The target is an antibiotic biosynthesis monooxygenase from Hyphomicrobiales.

Target sequence: MSVNVIVQFKALAASLSAFQNIMEAVKVDLPKISGCRGVSVMQDLEDPCRYTLVEVWESQVRHAAHVESLVADGTWASIACHLDTQPSTGYFRTL

Starting nanobody, numbered sequentially along the chain: QVQLQESGGGLVQAGGSLRLSCAASGTTFRILGGGWYRQAPGKERELVAGIASDGVTNYADSVKGRFTISRDNAKNTVYLQMNSLKPEDTAVYYCAVFRRGRSRRGPVDMYWGQGTQVTVSS

Folding the sequences together gives this model.
């Protein structure tokens, strides 16, 4: 059963250009990850430092495994360096 | 609750050096990485240097070759060695550390220090 994953970011204003590049790479690369079915990357109309991602995954376990890989190889810390606040992640099913 | 203790700031002449330390306490946890940031009056806070769990570092162009970020996992401490300091390095320096998230809702938690003043006189 597929799941929706909603991720919310708040980038540092001084890192916005670097973070935009990261989000463009995510838009292209995340759908290529085994278990990911797609992603929508959205930027807030009022605060350009705020991003919301809606990802579709085969399962919560597959998403969690991908996140663990990013933590282990340092990718998540590299992304986190550009953030103003800790990101949020939630799991949702489509009704 | 995680607490960050920043130290090593102060007044220094141009060309001098300072070493900033950021020690994380309050639980037995592994830091995944961290960063040093700075904010000068009237400017946005900016990343100065970051270090990831695998040791990979990232530096702002303005500090490359002069600043070195490092970490001591046994002490849960992140360091910033600042050499060849310039008046334009004057700012409040903040550390942040990242740890493994404790809730199902997020993969990492971020913690910020209170900041330490670095003033570089000409």
């Amino acid at each position: 059963m597929s799941v929706n994953v909603i991720v919310q970011f708040k980038a540092l204003a001084a890192s916005l250009s670097a973070f935009q590049n990261i989000m463009e790479a995510v838009k292209v690369d995340l759908p290529k990850i085994s278990g990911c079915r797609g992603v929508s990357v959205m930027q807030d109309l009022e605060d350009p430092c705020r991003y919301t991602l809606v990802e579709v995954w085969e399962s919560q376990v597959r998403h969690a495994a991908h996140v663990e890989s990013l933590v282990a190889d340092g990718t998540w810390a590299s992304i986190a360096c550009h953030l103003d606040t800790q990101p949020s992640t939630g799991y949702f099913r489509t009704l | 609750q995680v607490q960050l203790q920043e130290s090593g700031g102060g007044l220094v002449q141009a060309g001098g050096s300072l070493r900033l330390s950021c020690a994380a306490s309050g639980t037995t946890f592994r830091i995944l990485g961290g960063g040093w940031y700075r904010q000068a009056p009237g400017k946005e806070r900016e990343l100065v240097a970051g270090i990831a769990s695998d040791g990979v570092t990232n530096y702002a162009d303005s500090v490359k070759g002069r600043f070195t970020i490092s970490r001591d996992n046994a002490k849960n401490t992140v360091y910033l060695q600042m050499n060849s300091l310039k008046p334009e390095d004057t700012a409040v320096y903040y550390c942040a550390v990242f740890r493994r998230g404790r809730s199902r809702r997020g993969p990492v938690d971020m913690y910020w220090g209170q900041g330490t003043q670095v003033t570089v006189s000409s």

Every structure and binding effect here is predicted by computation, and none is measured.

## Candidate 1: A52, G106, D109

We begin with three binder mutations: A52->S in CDR2, and G106->L and D109->W in CDR3. A52 grazes the target's G74, A77 and S78, while G106 brushes its T89 and D109 its Q86.

This candidate ranks far lower than the starting design, which remains our baseline. No reliable binding pose emerges. The added bulk may not fit, but we cannot single out one mutation.

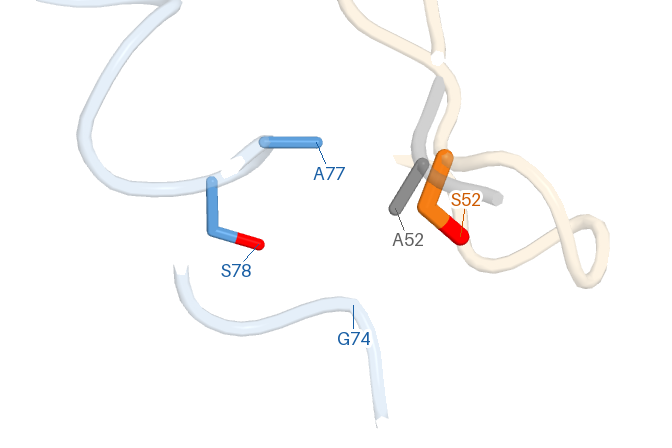
A52->S overlaid on the baseline pose near target G74, A77 and S78, with the old side chain gray, the new one orange and the target blue. Each close-up shows one of several predicted models, with close polar atoms joined by dashes; the description keeps to bonds found in a majority of the models.

## Candidate 2: A52

Now take A52->H alone, at that same light contact with target G74, A77 and S78.

Predicted binding is reduced. Histidine finds no lasting partner, which suggests that a bulky ring suits this spot less well than a methyl group.

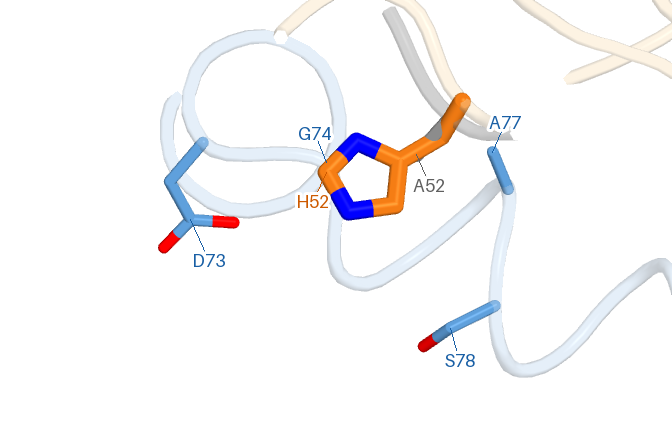
A52->H beside target D73, G74, A77 and S78.

## Candidate 3: T28, P107

Here T28->I in CDR1 accompanies P107->L in CDR3. T28 has no persistent target contact, whereas P107 rests against the target's V67 and W76.

The pair is predicted to bind worse, so we keep neither. I28 still has no partner, and L107 retains the proline's contacts while adding target T89. These contacts don't explain the loss.

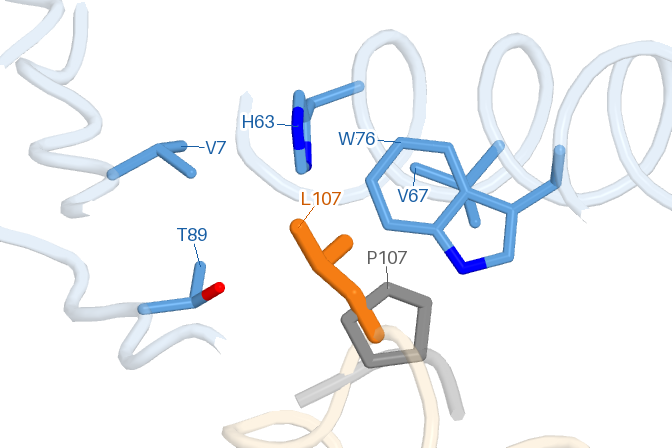
P107->L among target V7, H63, V67, W76 and T89.

## Candidate 4: L32

The binder's L32, in CDR1, leans on V71 in a target helix. The mutation is L32->I.

It is expected to enhance affinity, and it becomes the baseline. Isoleucine meets the same valine, so no new partner accounts for the gain. Branching nearer the backbone may give a snugger hydrophobic fit or steady the loop.

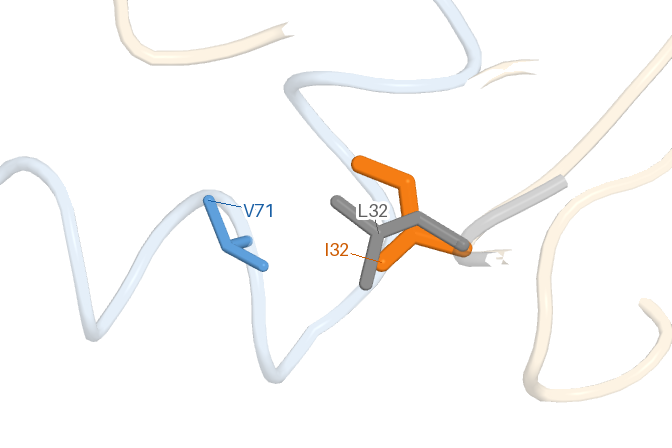
L32->I against target V71.

## Candidate 5: P107, V108

Next come P107->L and V108->L in CDR3. In the current baseline both residues touch the target's W76, and the proline also meets its P87.

This candidate is predicted to bind more tightly, and we carry both leucines forward. L107 contacts target V7, V67, W76 and T89, and its backbone hydrogen-bonds to W76. L108 spans target W76, A80 and P87, while binder M110 picks up target T85. Longer nonpolar side chains probably fill this largely hydrophobic surface better. Remember, though, that L107 also appears in lower-ranking candidate 3, so its value may depend on the other mutations present.

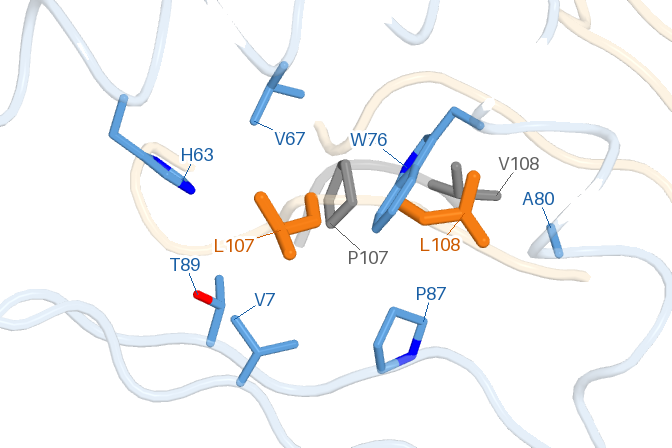
P107->L and V108->L among target V7, V67, W76, A80, P87 and T89.

## Candidate 6: D54, R100

We pair D54->N in CDR2 with R100->L in CDR3. D54 skims the target's D73 and G74, and R100 lies against its E68, forming a salt bridge.

Predicted binding is sharply reduced. L100 still touches E68 but cannot pair with its charge, and N54 only grazes target A72. The whole nanobody also shifts. Its framework Y37 leaves target L12 and moves its backbone hydrogen bond from target C81 to A77. Binder E44 loses target A13, and binder R45 engages C81. Either mutation could be responsible.

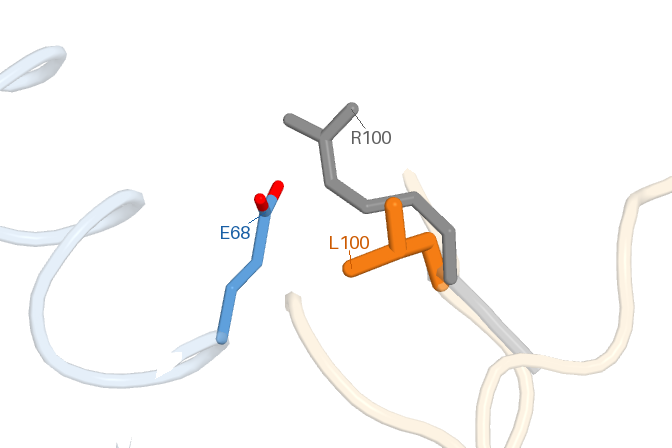
R100->L near target E68, with the old binder overlaid on the new pose.

## Candidate 7: G34, D54, D109

This time D54->N comes with G34->A in CDR1 and D109->E in CDR3. All three original contacts are faint: D54 with target D73 and G74, G34 with C81, and D109 with Q86.

Again the ranking is far lower. A34 has no stable contact, E109 still brushes target Q86, and N54 brushes A72. The framework slips just as before with R100 intact, so suspicion falls on the shared D54->N.

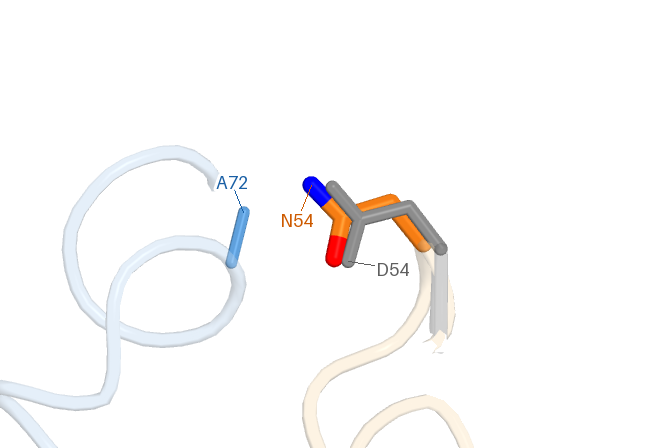
D54->N near target A72, with the old binder overlaid on the new pose.

## Candidate 8: D54, D109

Leave G34 alone, and we have D54->N with D109->E, replacing the aspartates that skim target D73 and G74, and Q86, respectively.

The candidate is predicted to bind much more weakly. N54 makes no lasting contact, E109 stays loosely beside target Q86, and the framework again abandons target L12 and A13. Evidently the slip does not require G34->A.

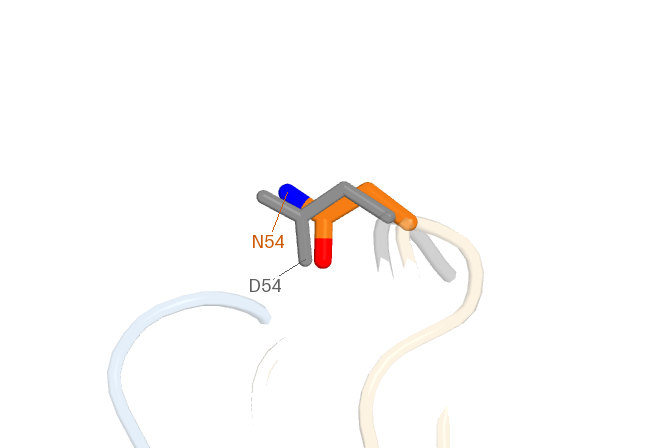
D54->N, with the old binder overlaid on the new pose and no target residue close enough to draw.

## Candidate 9: G50, A52, L107

Consider G50->Q and A52->V in CDR2, together with L107->I. G50 lightly touches target C81, and A52 now sits against G74. L107 contacts target V7, V67, W76 and T89, with its backbone hydrogen bond to W76.

These mutations are expected to reduce affinity greatly, and no dependable pose is found. Crowding at CDR2 is plausible, though the reshaped side chain at 107 could also contribute.

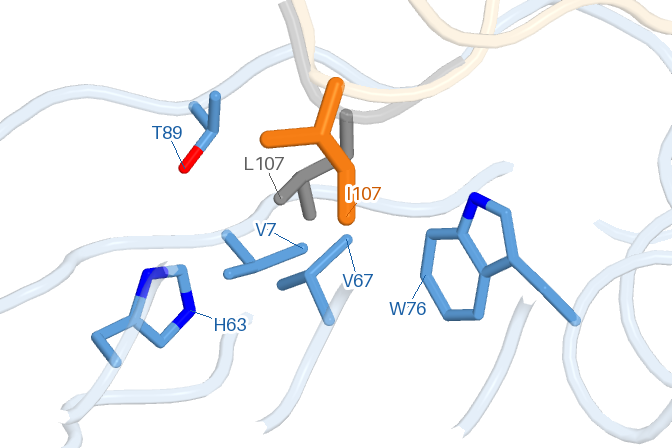
L107->I overlaid on the baseline pose near target V7, H63, V67, W76 and T89.

## Candidate 10: S53

In CDR2, S53 hydrogen-bonds to the backbone of target V71. We try S53->M.

Predicted binding is essentially unchanged, and the serine stays. Methionine gives up the hydrogen bond and only brushes V71, so that bond appears to contribute little.

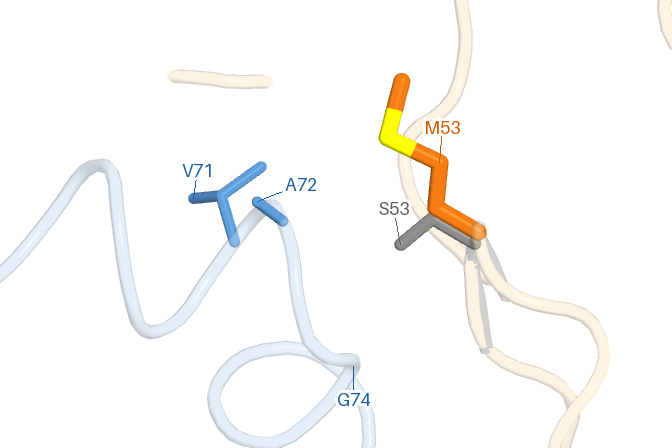
S53->M beside target V71, A72 and G74.

## Candidate 11: S53, D109

Now S53->D joins D109->P, replacing the serine bonded to target V71's backbone and the aspartate grazing target Q86.

The result ranks far lower, without a trustworthy pose. Aspartate might be repelled by a backbone carbonyl, or proline might distort CDR3. We cannot separate these possibilities.

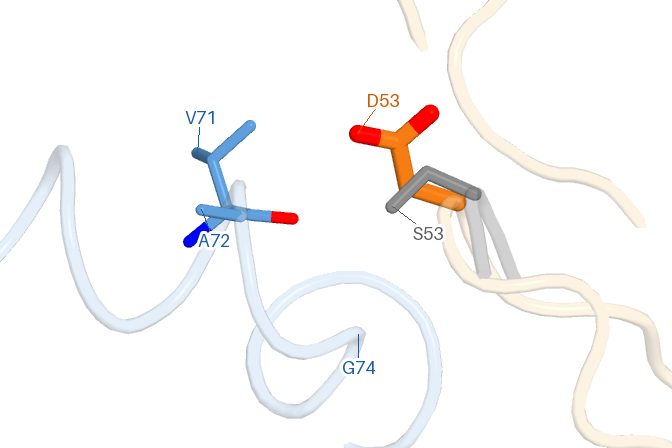
S53->D overlaid on the baseline pose near target V71, A72 and G74.

## Candidate 12: G50, D109

The mutations are G50->I and D109->Q, at the binder's light contacts with target C81 and Q86, respectively.

This pair is predicted to bind far worse, and its placement on the target is uncertain. Both candidates that enlarge G50 lose a clear pose, hinting at little room there, although neither changes it alone.

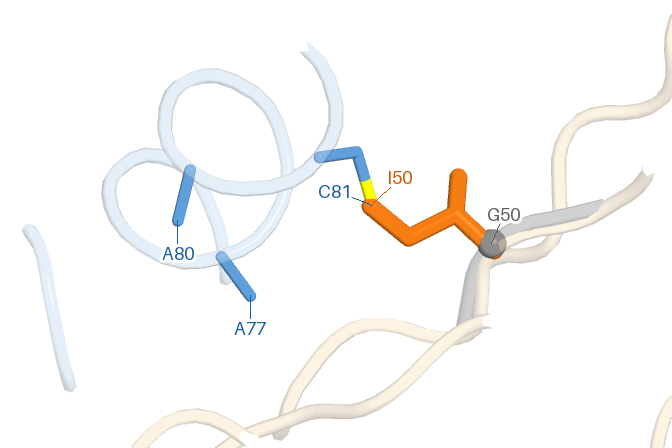
G50->I overlaid on the baseline pose near target A77, A80 and C81.

## Candidate 13: D54

Here is D54->N by itself, exchanging the carboxylate that skims target D73 and G74 for an amide.

Predicted binding is greatly reduced. N54 grazes target A72, and the familiar shift returns, with binder Y37 and E44 losing target L12 and A13. This mutation is thus enough to reproduce what we see in candidates 6 to 8. The aspartate's faint contacts don't explain why; perhaps it holds CDR2 in shape.

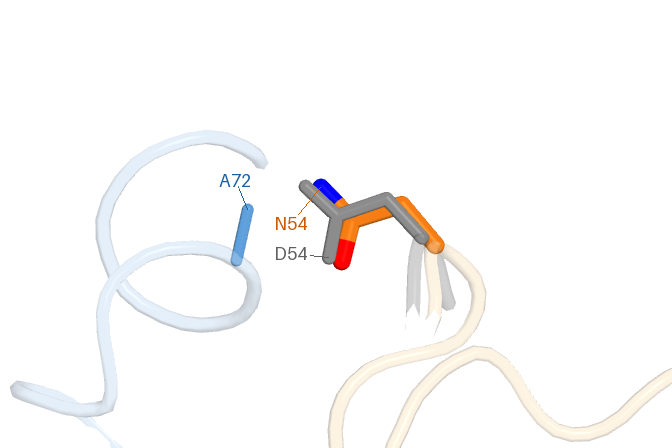
D54->N alone near target A72, with the old binder overlaid on the new pose.

## Candidate 14: R100, G106, D109

We turn to three CDR3 mutations: R100->L, G106->D and D109->E. R100 holds the salt bridge to target E68, while G106 and D109 just reach target T89 and Q86, respectively.

The combination is predicted to bind better, and all three enter the baseline. L100 settles on target V71, the longer E109 lies against Q86, and D106 brushes Q86 too. Binder R30 takes over the salt bridge to E68, binder I32 gains target W76, and binder R104 gains Q60. In exchange, binder S53 loses its hydrogen bond, and L107 no longer packs against target V67 or W76.

The likely benefit is extra hydrophobic cover for V71 while E68 keeps a positive partner, but the credit belongs to the set.

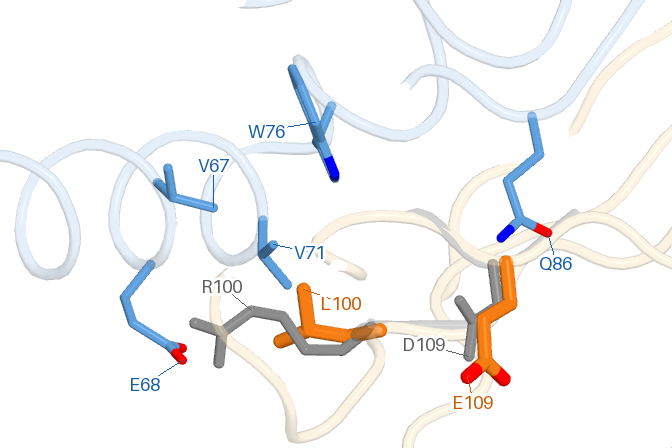
R100->L and D109->E with target V67, E68, V71, W76 and Q86.

## Candidate 15: V56, R104

Next are V56->N in CDR2 and R104->P in CDR3. V56 has no regular partner, and R104 lies against target Q60 and Y91.

The ranking is about the same, so the baseline stands. N56 grazes target D73, and P104 keeps Y91 but loses Q60. That contact may matter little, or the mutations may offset each other.

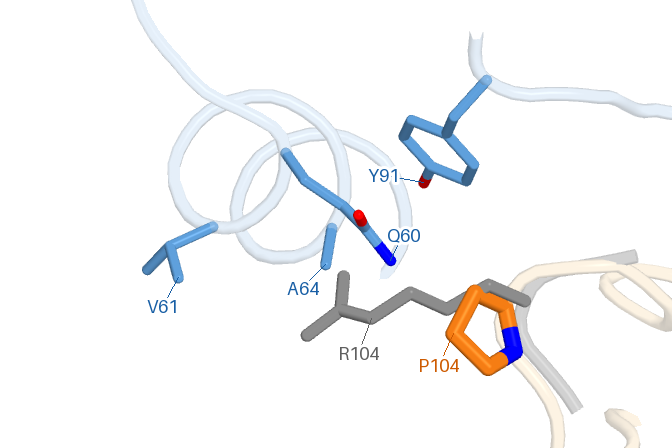
R104->P near target Q60, V61, A64 and Y91.

## Candidate 16: D54

We try D54->L, where the binder's aspartate now lightly touches target A72, D73 and G74.

The mutation is expected to reduce affinity severely. Leucine finds no steady partner, and the pose shifts: binder R30 loses target E68, I32 loses W76, and Y37 loses L12. Since neither an amide nor a hydrophobic side chain substitutes, the carboxylate itself probably matters.

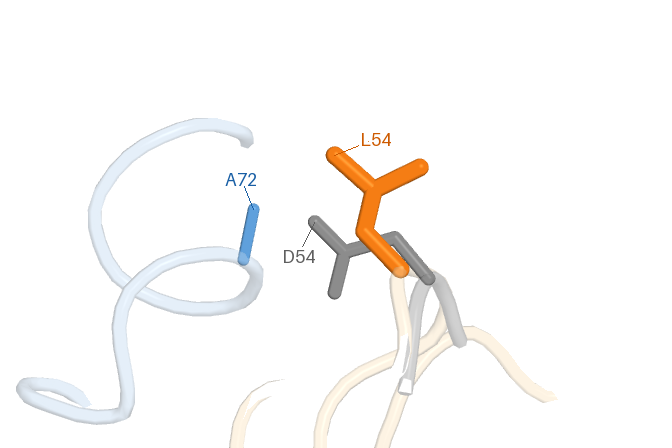
D54->L near target A72, with the old binder overlaid on the new pose.

## What the predictions favor

Candidate 14 is the best overall, with a confidently modelled interface and far better predicted binding than the start. It carries L32->I, R100->L, G106->D, P107->L, V108->L and D109->E.

Final sequence: QVQLQESGGGLVQAGGSLRLSCAASGTTFRIIGGGWYRQAPGKERELVAGIASDGVTNYADSVKGRFTISRDNAKNTVYLQMNSLKPEDTAVYYCAVFRLGRSRRDLLEMYWGQGTQVTVSS

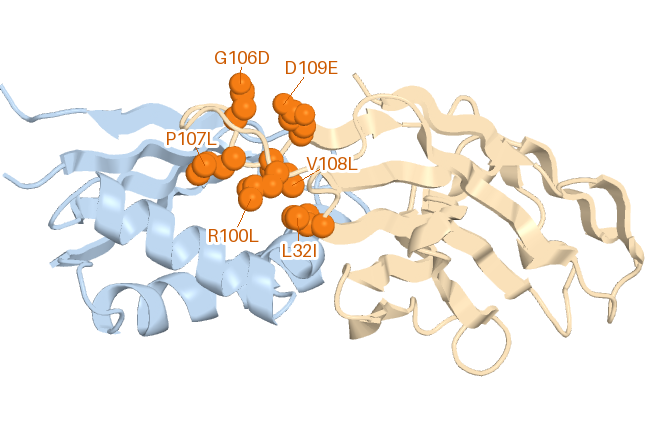
The final complex, with the target pale blue, the binder pale orange and the mutated side chains as orange spheres.

The predictions favor hydrophobic cover for the target's helical V71, W76, A80 and C81 and the neighboring L83, P87 and T89. The binder supplies it with aliphatic side chains at 32, 100, 107 and 108, together with F98 and M110. Its framework residues Y37, E44 and L47 anchor the pose at target L12, A13 and C81.

Polar partners complete the modelled interface: an arginine for target E68, here R30, and hydrogen bonds from binder Y37 to the backbone of target C81 and from the backbones of binder L107 and M110 to target W76 and Q86. Binder E109 also rests on Q86, while positions 53, 56 and 104 look more forgiving.

The predictions argue against bulk at binder position 52 and, less certainly, at 50. Most clearly, they favor keeping D54: it hardly touches the target, yet both replacements displace the nanobody and greatly weaken predicted binding.